Shaping a nanobody against an E. coli repressor

The starting design is a 126-residue nanobody that sits against a largely helical patch near the N-terminus of its target, the probable [Fe-S]-dependent transcriptional repressor of Escherichia coli O7:K1. All structures and binding outcomes here come from computer models, not from measurements.

Target sequence: MASLIQVRDLLALRGRMEAAQISQTLNTPQPMINAMLQQLESMGKAVRIQEEPDGCLSGNCKSCPEGKACLREWWALR

Starting design: EVQLLESGGGEVQPGGSLRLSCAASGFISSFEALSWYRQAPGKQREWVSTIFSSGLIHYAESVKGRFTISRDNAKNTLYLQMSSLRAEDTAVYYCAAIKDLSGLGRSLERGGFDYWGQGTLVTVKP

Co-folded model of the target and the binder:
Amino acid sequence: MASLIQVRDLLALRGRMEAAQISQTLNTPQPMINAMLQQLESMGKAVRIQEEPDGCLSGNCKSCPEGKACLREWWALR
Amino acid sequence: EVQLLESGGGEVQPGGSLRLSCAASGFISSFEALSWYRQAPGKQREWVSTIFSSGLIHYAESVKGRFTISRDNAKNTLYLQMSSLRAEDTAVYYCAAIKDLSGLGRSLERGGFDYWGQGTLVTVKP
């Protein structure tokens, strides 16, 4: 079971990660990882970074209604 | 000022073992992370392993199962136990340390450490 400190350390190591990647690396359910990330964010220790995937800016991506579905959410240490 | 000094490098046959040491001038327990890197001739510096103050340890895939990182707070020393050595492990090995993990854009895998040693050469004979 992962700890809050292990999530912090993993972000420091990799630079930025999606929550699913953290879940796989620490073998911890993603809802738990999301809760830990939100706690780190509330402490001012982590930030979420939203970026468009490659290809969504081409104008033909129907999976990007108003941009929301296309954004990927990354986490990093602040 | 923190100073890091690597030792224990040398020549070894394939399949052999070496233990590298990194002595720190300050308290090793004051660092939040400690790492080993290596740089082969003509190549970019490559991350090898990191140990965090939490006890969490990570290895590069190329060394997993063969190398073991550890630290001894009483001796103020970081270690890298290398076994099953191969020719591709030939490199100058560096230790690195950081006291504060905060910082947007920092990636320890990509060399985001504040303090670096001078390196110790490991040569694995063909």

Numbering runs sequentially along each chain, without an antibody scheme. The binder's Trp47, Phe52, His58 and Leu108 gather around target Leu13, while Leu108 and Glu109 in CDR3 form main-chain hydrogen bonds with the end of the same helix. Salt bridges join binder Glu32 to target Arg8 and binder Glu109 to target Arg14. Each candidate makes swaps in the baseline, meaning the best binder design so far.

Problem: Binder Phe52 rests against target Asp9 and Leu13, and binder Leu101 against target Ala12. What does F52R/L101E do?

Solution: The candidate is a much poorer predicted binder, and the model cannot place it reliably. Putting charges at two hydrophobic contacts probably spoils the fit, though their separate effects are unknown.

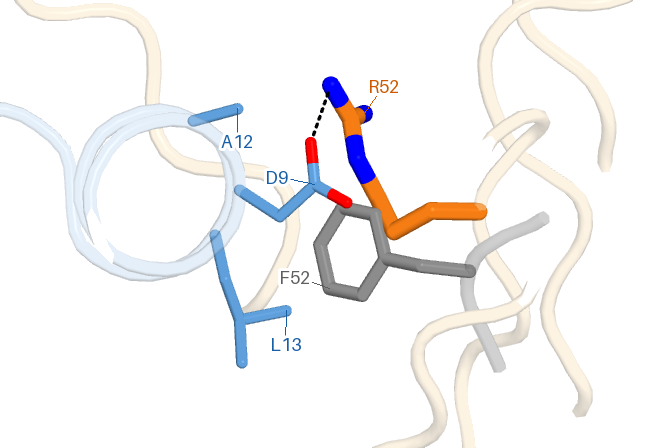
F52R beside target Asp9, Ala12 and Leu13, with the old side chain gray, the new one orange and target residues blue. The close-ups each come from a single predicted structure, whose polar contacts are dashed; some don't hold up in repeat predictions, and the text doesn't count them.

Problem: Leu56, in the binder's CDR2, lies against target Gln6. How does L56R fare?

Solution: The swap is predicted to be harmful. Arginine still reaches target Gln6, but despite some new packing elsewhere, binder Glu32 loses its salt bridge and binder Trp47 leaves target Leu13. The longer, charged side chain may shift how the nanobody sits.

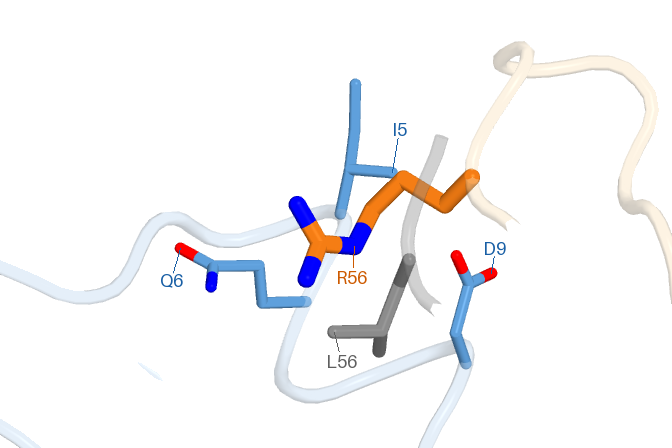
L56R with target Ile5, Gln6 and Asp9.

Problem: Binder Arg106 grazes target Leu11, Ala12 and Gly15, while binder Ser107 hydrogen-bonds to the backbone of target Leu13. What follows from R106E/S107A?

Solution: Binding is far less likely by the model, which finds no dependable arrangement. Alanine lacks serine's hydroxyl, and glutamate may be unwelcome near the partial negative charge at a helix's C-terminal end. Either could be responsible.

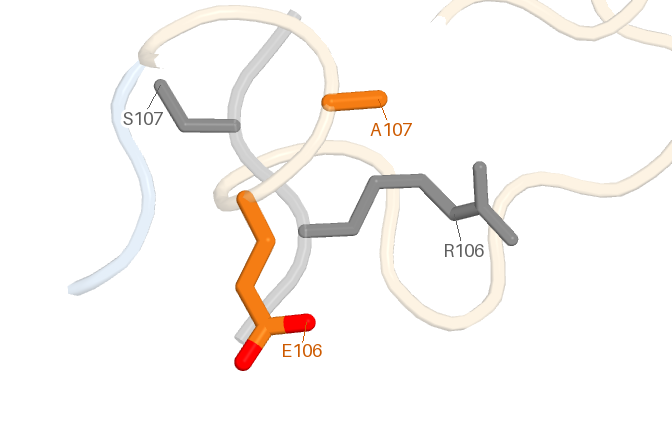
R106E/S107A, with the old binder laid onto the new pose.

Problem: Glu32, in the binder's CDR1, pairs with target Arg8. What happens when E32Q removes its charge?

Solution: The swap is predicted to be harmless but brings no gain, so the baseline stays. Glutamine only brushes target Arg8, and binder Leu101 picks up target Asp9. The salt bridge seems to contribute little.

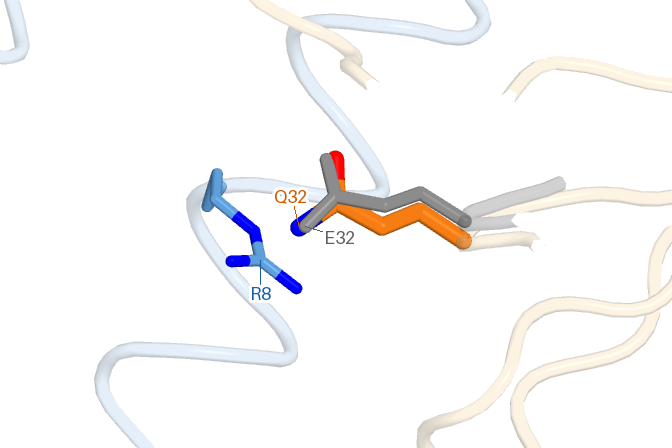
E32Q with target Arg8.

Problem: Binder Leu108 meets target Ala12 and Leu13 through both packing and main-chain hydrogen bonds. What is the effect of L108E?

Solution: This single swap is predicted to be very harmful, leaving no trustworthy placement. Glutamate could make the same main-chain bonds, so the likely trouble is a charge pressed against two nonpolar side chains.

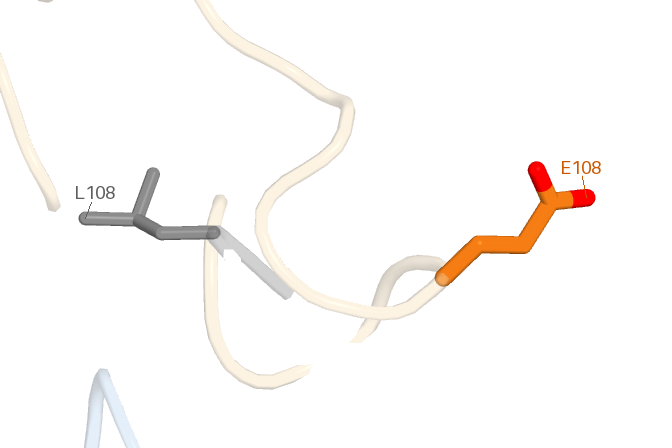
L108E, with the old binder superimposed on the new pose.

Problem: Binder Leu101 touches target Ala12, and binder Ser107 bonds to the backbone of target Leu13. How does L101I/S107E compare?

Solution: Predicted binding is about the same, and neither swap is kept. Isoleucine spans target Arg8, Asp9 and Ala12, and glutamate lies against target Arg14 and Gly15. However, the serine's hydrogen bond disappears, as does one between binder Gly103 and target Arg78, so gains and losses may cancel.

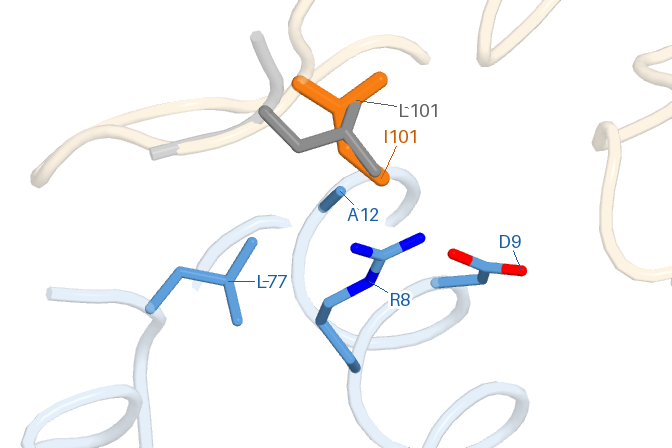
L101I with target Arg8, Asp9, Ala12 and Leu77.

Problem: Binder Leu104 skims target Val47, Ala76, Leu77 and Arg78, and binder Ser107 has its bond to target Leu13. What comes of L104P/S107R?

Solution: The candidate is a better predicted binder and becomes the baseline. Proline settles against target Arg78, while the new arginine lies along target Arg14 and Gly15 and hydrogen-bonds to the former's backbone. Proline may steady the loop and arginine may suit the helix end, but the pair leaves their shares unresolved.

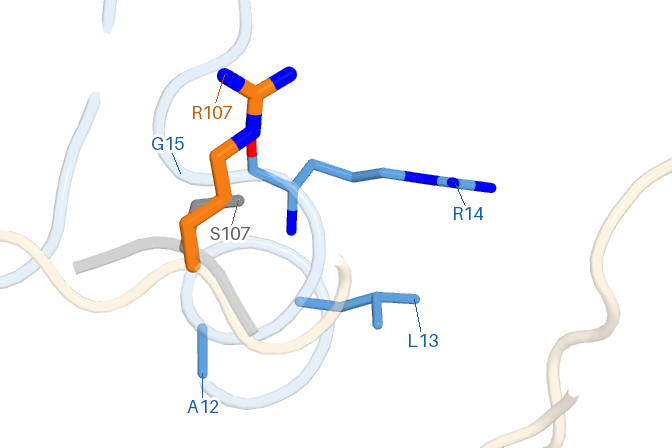
S107R with target Ala12, Leu13, Arg14 and Gly15.

Problem: Binder Leu101 now touches target Arg8 and Ala12. What does L101I do alone?

Solution: It is predicted to be helpful and is carried forward. Isoleucine keeps both contacts and adds target Asp9, and binder Glu109 regains packing against target Leu13. Branching nearer the backbone apparently fits the helix face well in this setting.

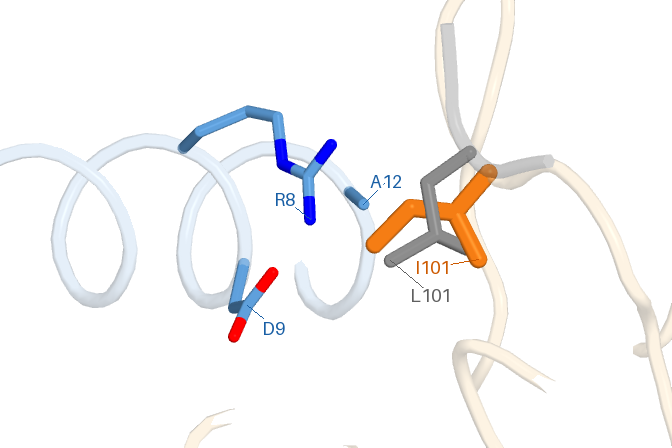
L101I with target Arg8, Asp9 and Ala12.

Problem: Binder Gly55 has no lasting target contact, whereas binder Glu109 bonds to the backbone of target Leu13 and pairs with target Arg14. What about G55D/E109D?

Solution: The model finds binding about equally likely, and the baseline stands. Binder Asp55 stays clear of the target and Asp109 reproduces glutamate's contacts, suggesting that either acid can serve.

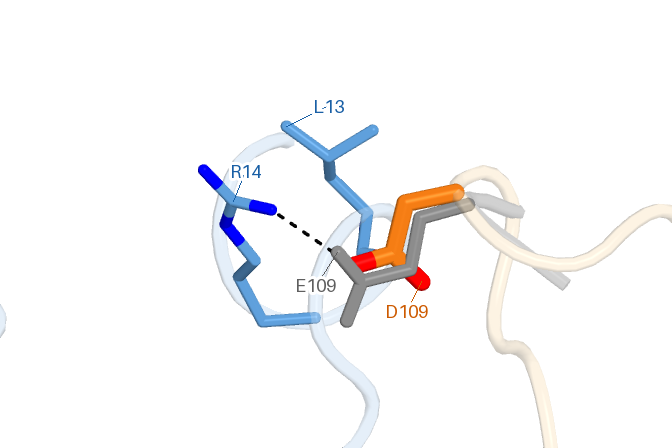
E109D with target Leu13 and Arg14.

Problem: Binder Pro104 touches target Arg78, binder Arg106 touches target Ala12, and binder Arg107 and Glu109 both engage target Arg14. Where does P104L/R106E/R107S/E109D lead?

Solution: It gives a poorer predicted binder. Leucine meets target Ala12 instead of Arg78, the new glutamate finds no stable partner, and serine touches target Arg14 without the hydrogen bond. Aspartate preserves the salt bridge, so the cost probably lies among the other three swaps.

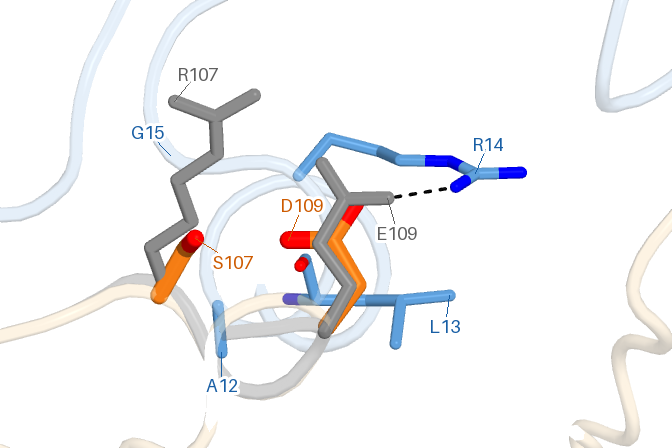
R107S/E109D with target Ala12, Leu13, Arg14 and Gly15.

Problem: Binder Leu34 has no regular target contact, and binder His58 touches target Leu10 and Leu13. Binder Ile101 spans target Arg8, Asp9 and Ala12, and binder Glu109 pairs with target Arg14. How does L34V/H58Q/I101L/E109D fare?

Solution: This candidate is more likely to bind, by the model, and all four swaps enter the baseline. Glutamine and aspartate retain their predecessors' contacts, valine makes none, and leucine gives up target Asp9. Binder Trp47 gains target Arg14, and binder Ser54 gains a hydrogen bond with target Gln6. A small resettling may explain the gain, but no single swap can claim it.

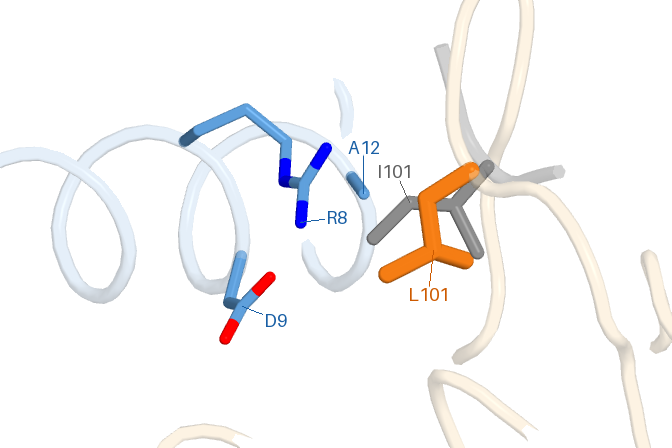
I101L with target Arg8, Asp9 and Ala12.

Problem: Binder Phe31 lacks a steady target partner, while binder Gln58 lies against target Leu10 and Leu13. What does F31I/Q58V change?

Solution: The pair is predicted to be harmless, though it is not adopted. Isoleucine also stays off the target, and valine reaches only target Leu13. New packing between binder Leu56 and target Leu26 may offset the lost contacts.

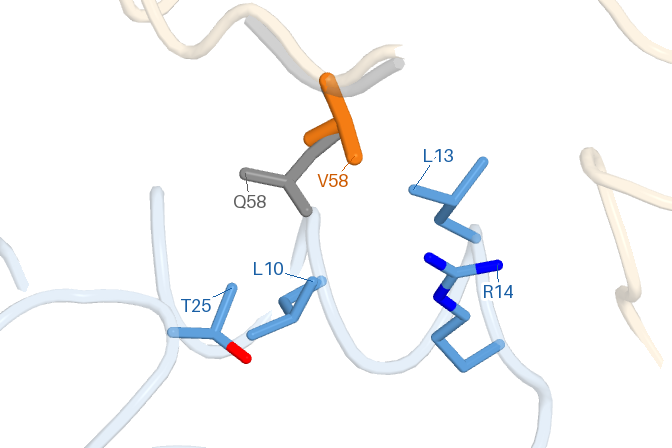
Q58V with target Leu10, Leu13, Arg14 and Thr25.

Problem: Binder Gln58 touches target Leu10 and Leu13, and binder Pro104 touches target Arg78. Binder Gly105 has no settled contact, and binder Asp109 pairs with target Arg14. What results from Q58F/P104G/G105D/D109E?

Solution: The result is a much poorer predicted binder. Phenylalanine adds target Thr25, glycine makes a main-chain bond with target Arg78, the new aspartate grazes target Gly15 and Leu77, and glutamate keeps the salt bridge. Even with losses at binder Trp47 and Ser54, the contacts hardly explain so large a drop. A looser loop or its added negative charge might.

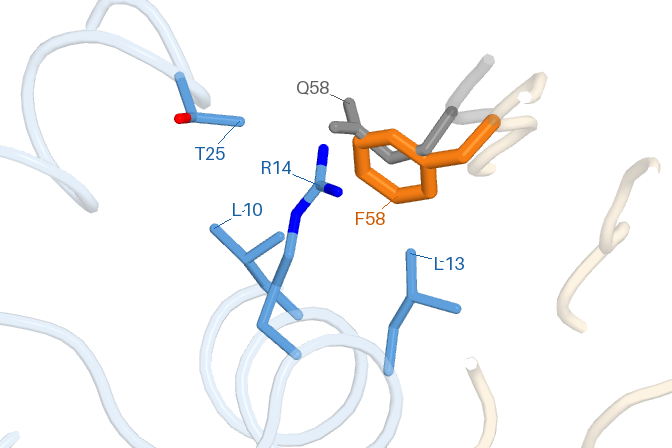
Q58F with target Leu10, Leu13, Arg14 and Thr25.

Problem: With binder Gln58 still on target Leu10 and Leu13, and binder Pro104 on target Arg78, what does Q58D/P104G do?

Solution: The model makes this candidate less likely to bind. The new aspartate leaves target Leu10 and pairs with target Arg14, which binder Asp109 releases. Glycine scarcely reaches target Arg78. One salt bridge seems merely to replace another while packing is lost.

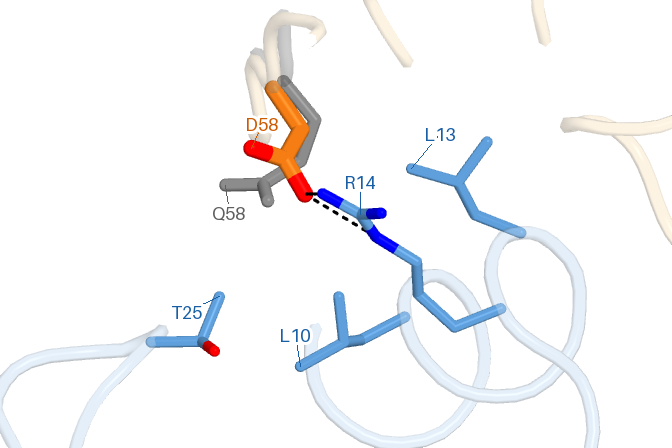
Q58D with target Leu10, Leu13, Arg14 and Thr25.

Problem: Binder Gln58 contacts the same two target leucines, and binder Gly112 makes no consistent contact. How does Q58V/G112D compare?

Solution: It is a slightly poorer predicted binder. Valine again misses target Leu10, aspartate finds no partner, and binder Leu101 loses target Arg8. Since valine is tolerated alongside F31I, G112D may account for the dip, although it is never tested alone.

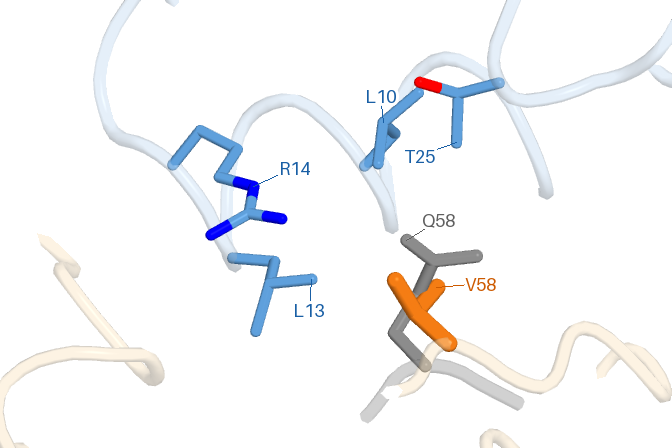
Q58V with target Leu10, Leu13, Arg14 and Thr25.

Problem: Binder Leu56 covers target Gln6, Asp9 and Leu10, and binder Arg107 bonds to the backbone of target Arg14. Binder Gly103 brushes target Leu77 and Arg78, and binder Arg106 brushes target Leu11, Ala12 and Gly15. What follows from L56E/G103D/R106M/R107Q?

Solution: Together the swaps are predicted to be very harmful, and no convincing complex emerges. An acid near target Asp9 may be repelled, and losing both arginines may weaken the hold on the helix end. These causes cannot be separated.

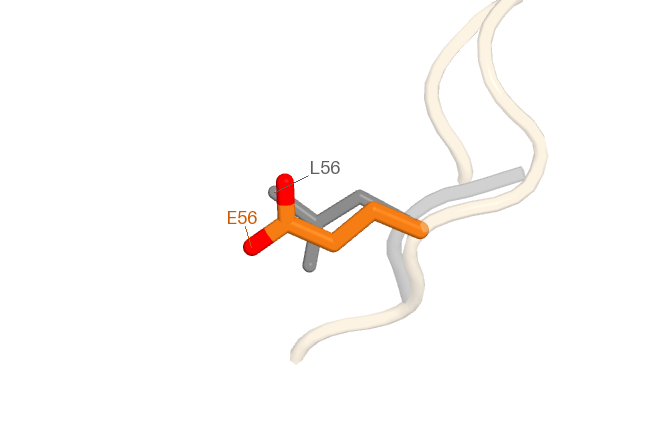
L56E, with the old binder overlaid on the new pose.

Problem: Binder Ser53 has no persistent target contact, and binder Gly55 just reaches target Gln6. What is the effect of S53R/G55D?

Solution: The pair is predicted to be slightly helpful and joins the baseline. Arginine stays off the target, and aspartate only grazes target Gln6. Binder Phe52 regains target Leu13, but binder Glu32 comes near the like-charged target Asp9, so the contacts offer no clear explanation.

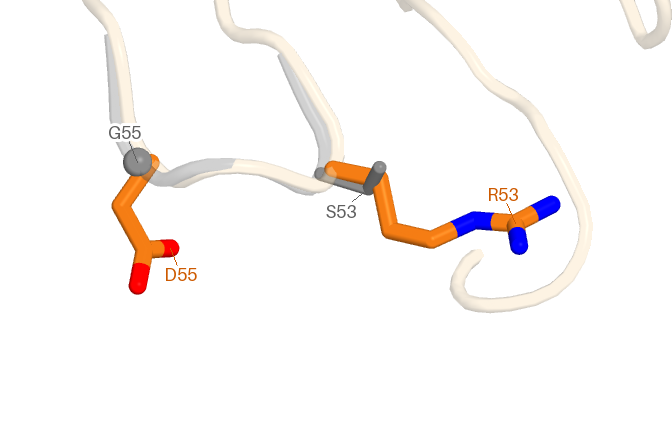
A close view of S53R/G55D.

Problem: Binder Phe31 remains without a firm contact, and binder Gln58 remains against target Leu10 and Leu13. What happens with F31I/Q58F?

Solution: Predicted binding hardly changes, and the baseline is retained. Isoleucine makes no contact, while phenylalanine keeps both target leucines and adds target Thr25. Losses elsewhere, including binder Trp47's contact with target Arg14, may balance the gains.

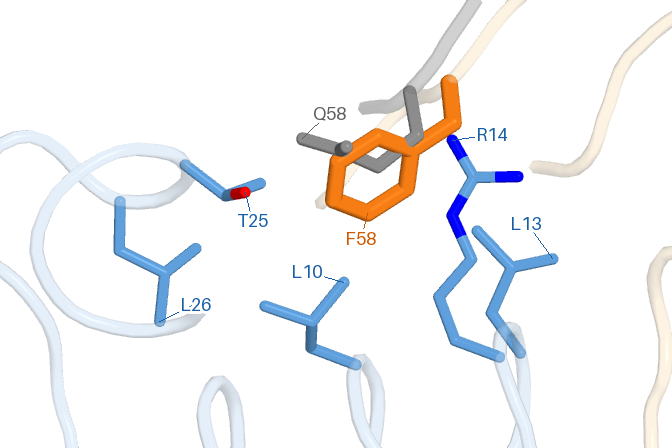
Q58F with target Leu10, Leu13, Arg14, Thr25 and Leu26.

The best design overall carries L34V/S53R/G55D/H58Q/L104P/S107R/E109D. It is a far better predicted binder than the starting design, and its interface is modelled with confidence.

Final design: EVQLLESGGGEVQPGGSLRLSCAASGFISSFEAVSWYRQAPGKQREWVSTIFRSDLIQYAESVKGRFTISRDNAKNTLYLQMSSLRAEDTAVYYCAAIKDLSGPGRRLDRGGFDYWGQGTLVTVKP

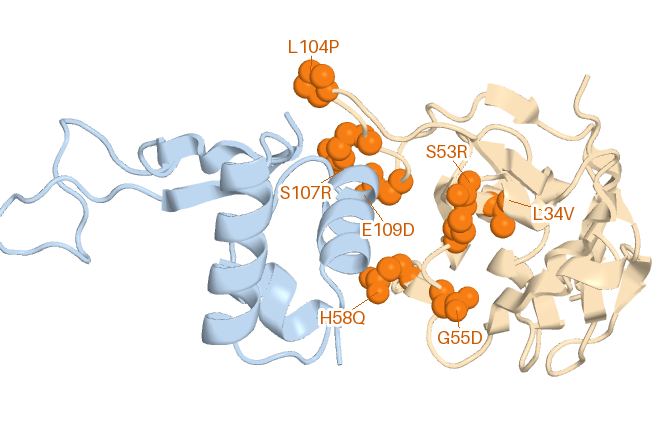
The whole final complex, with the target pale blue, the binder pale orange and side chains that differ from the start as orange spheres.

Against this target, the predictions favor nonpolar cover for its Ala12 and Leu13, supplied by binder Trp47, Phe52, Leu108 and a leucine or isoleucine at 101. They also favor a CDR3 that holds the end of the target helix through main-chain bonds from 108 and 109, with either acid at 109 facing target Arg14. Binder Pro104 and Arg107 are favored as a pair, and leucine is preferred to arginine at 56. Binder position 58 appears to accept varied uncharged side chains, and the charge at 32 seems dispensable.

The clearest thing to avoid, by the model, is an acid at binder position 108. Candidates that put charges at 52 and 101 or at 56, add an acid at 103, 105 or 106, or give up Pro104 are also poorer predicted binders, though most of that evidence comes from combined swaps.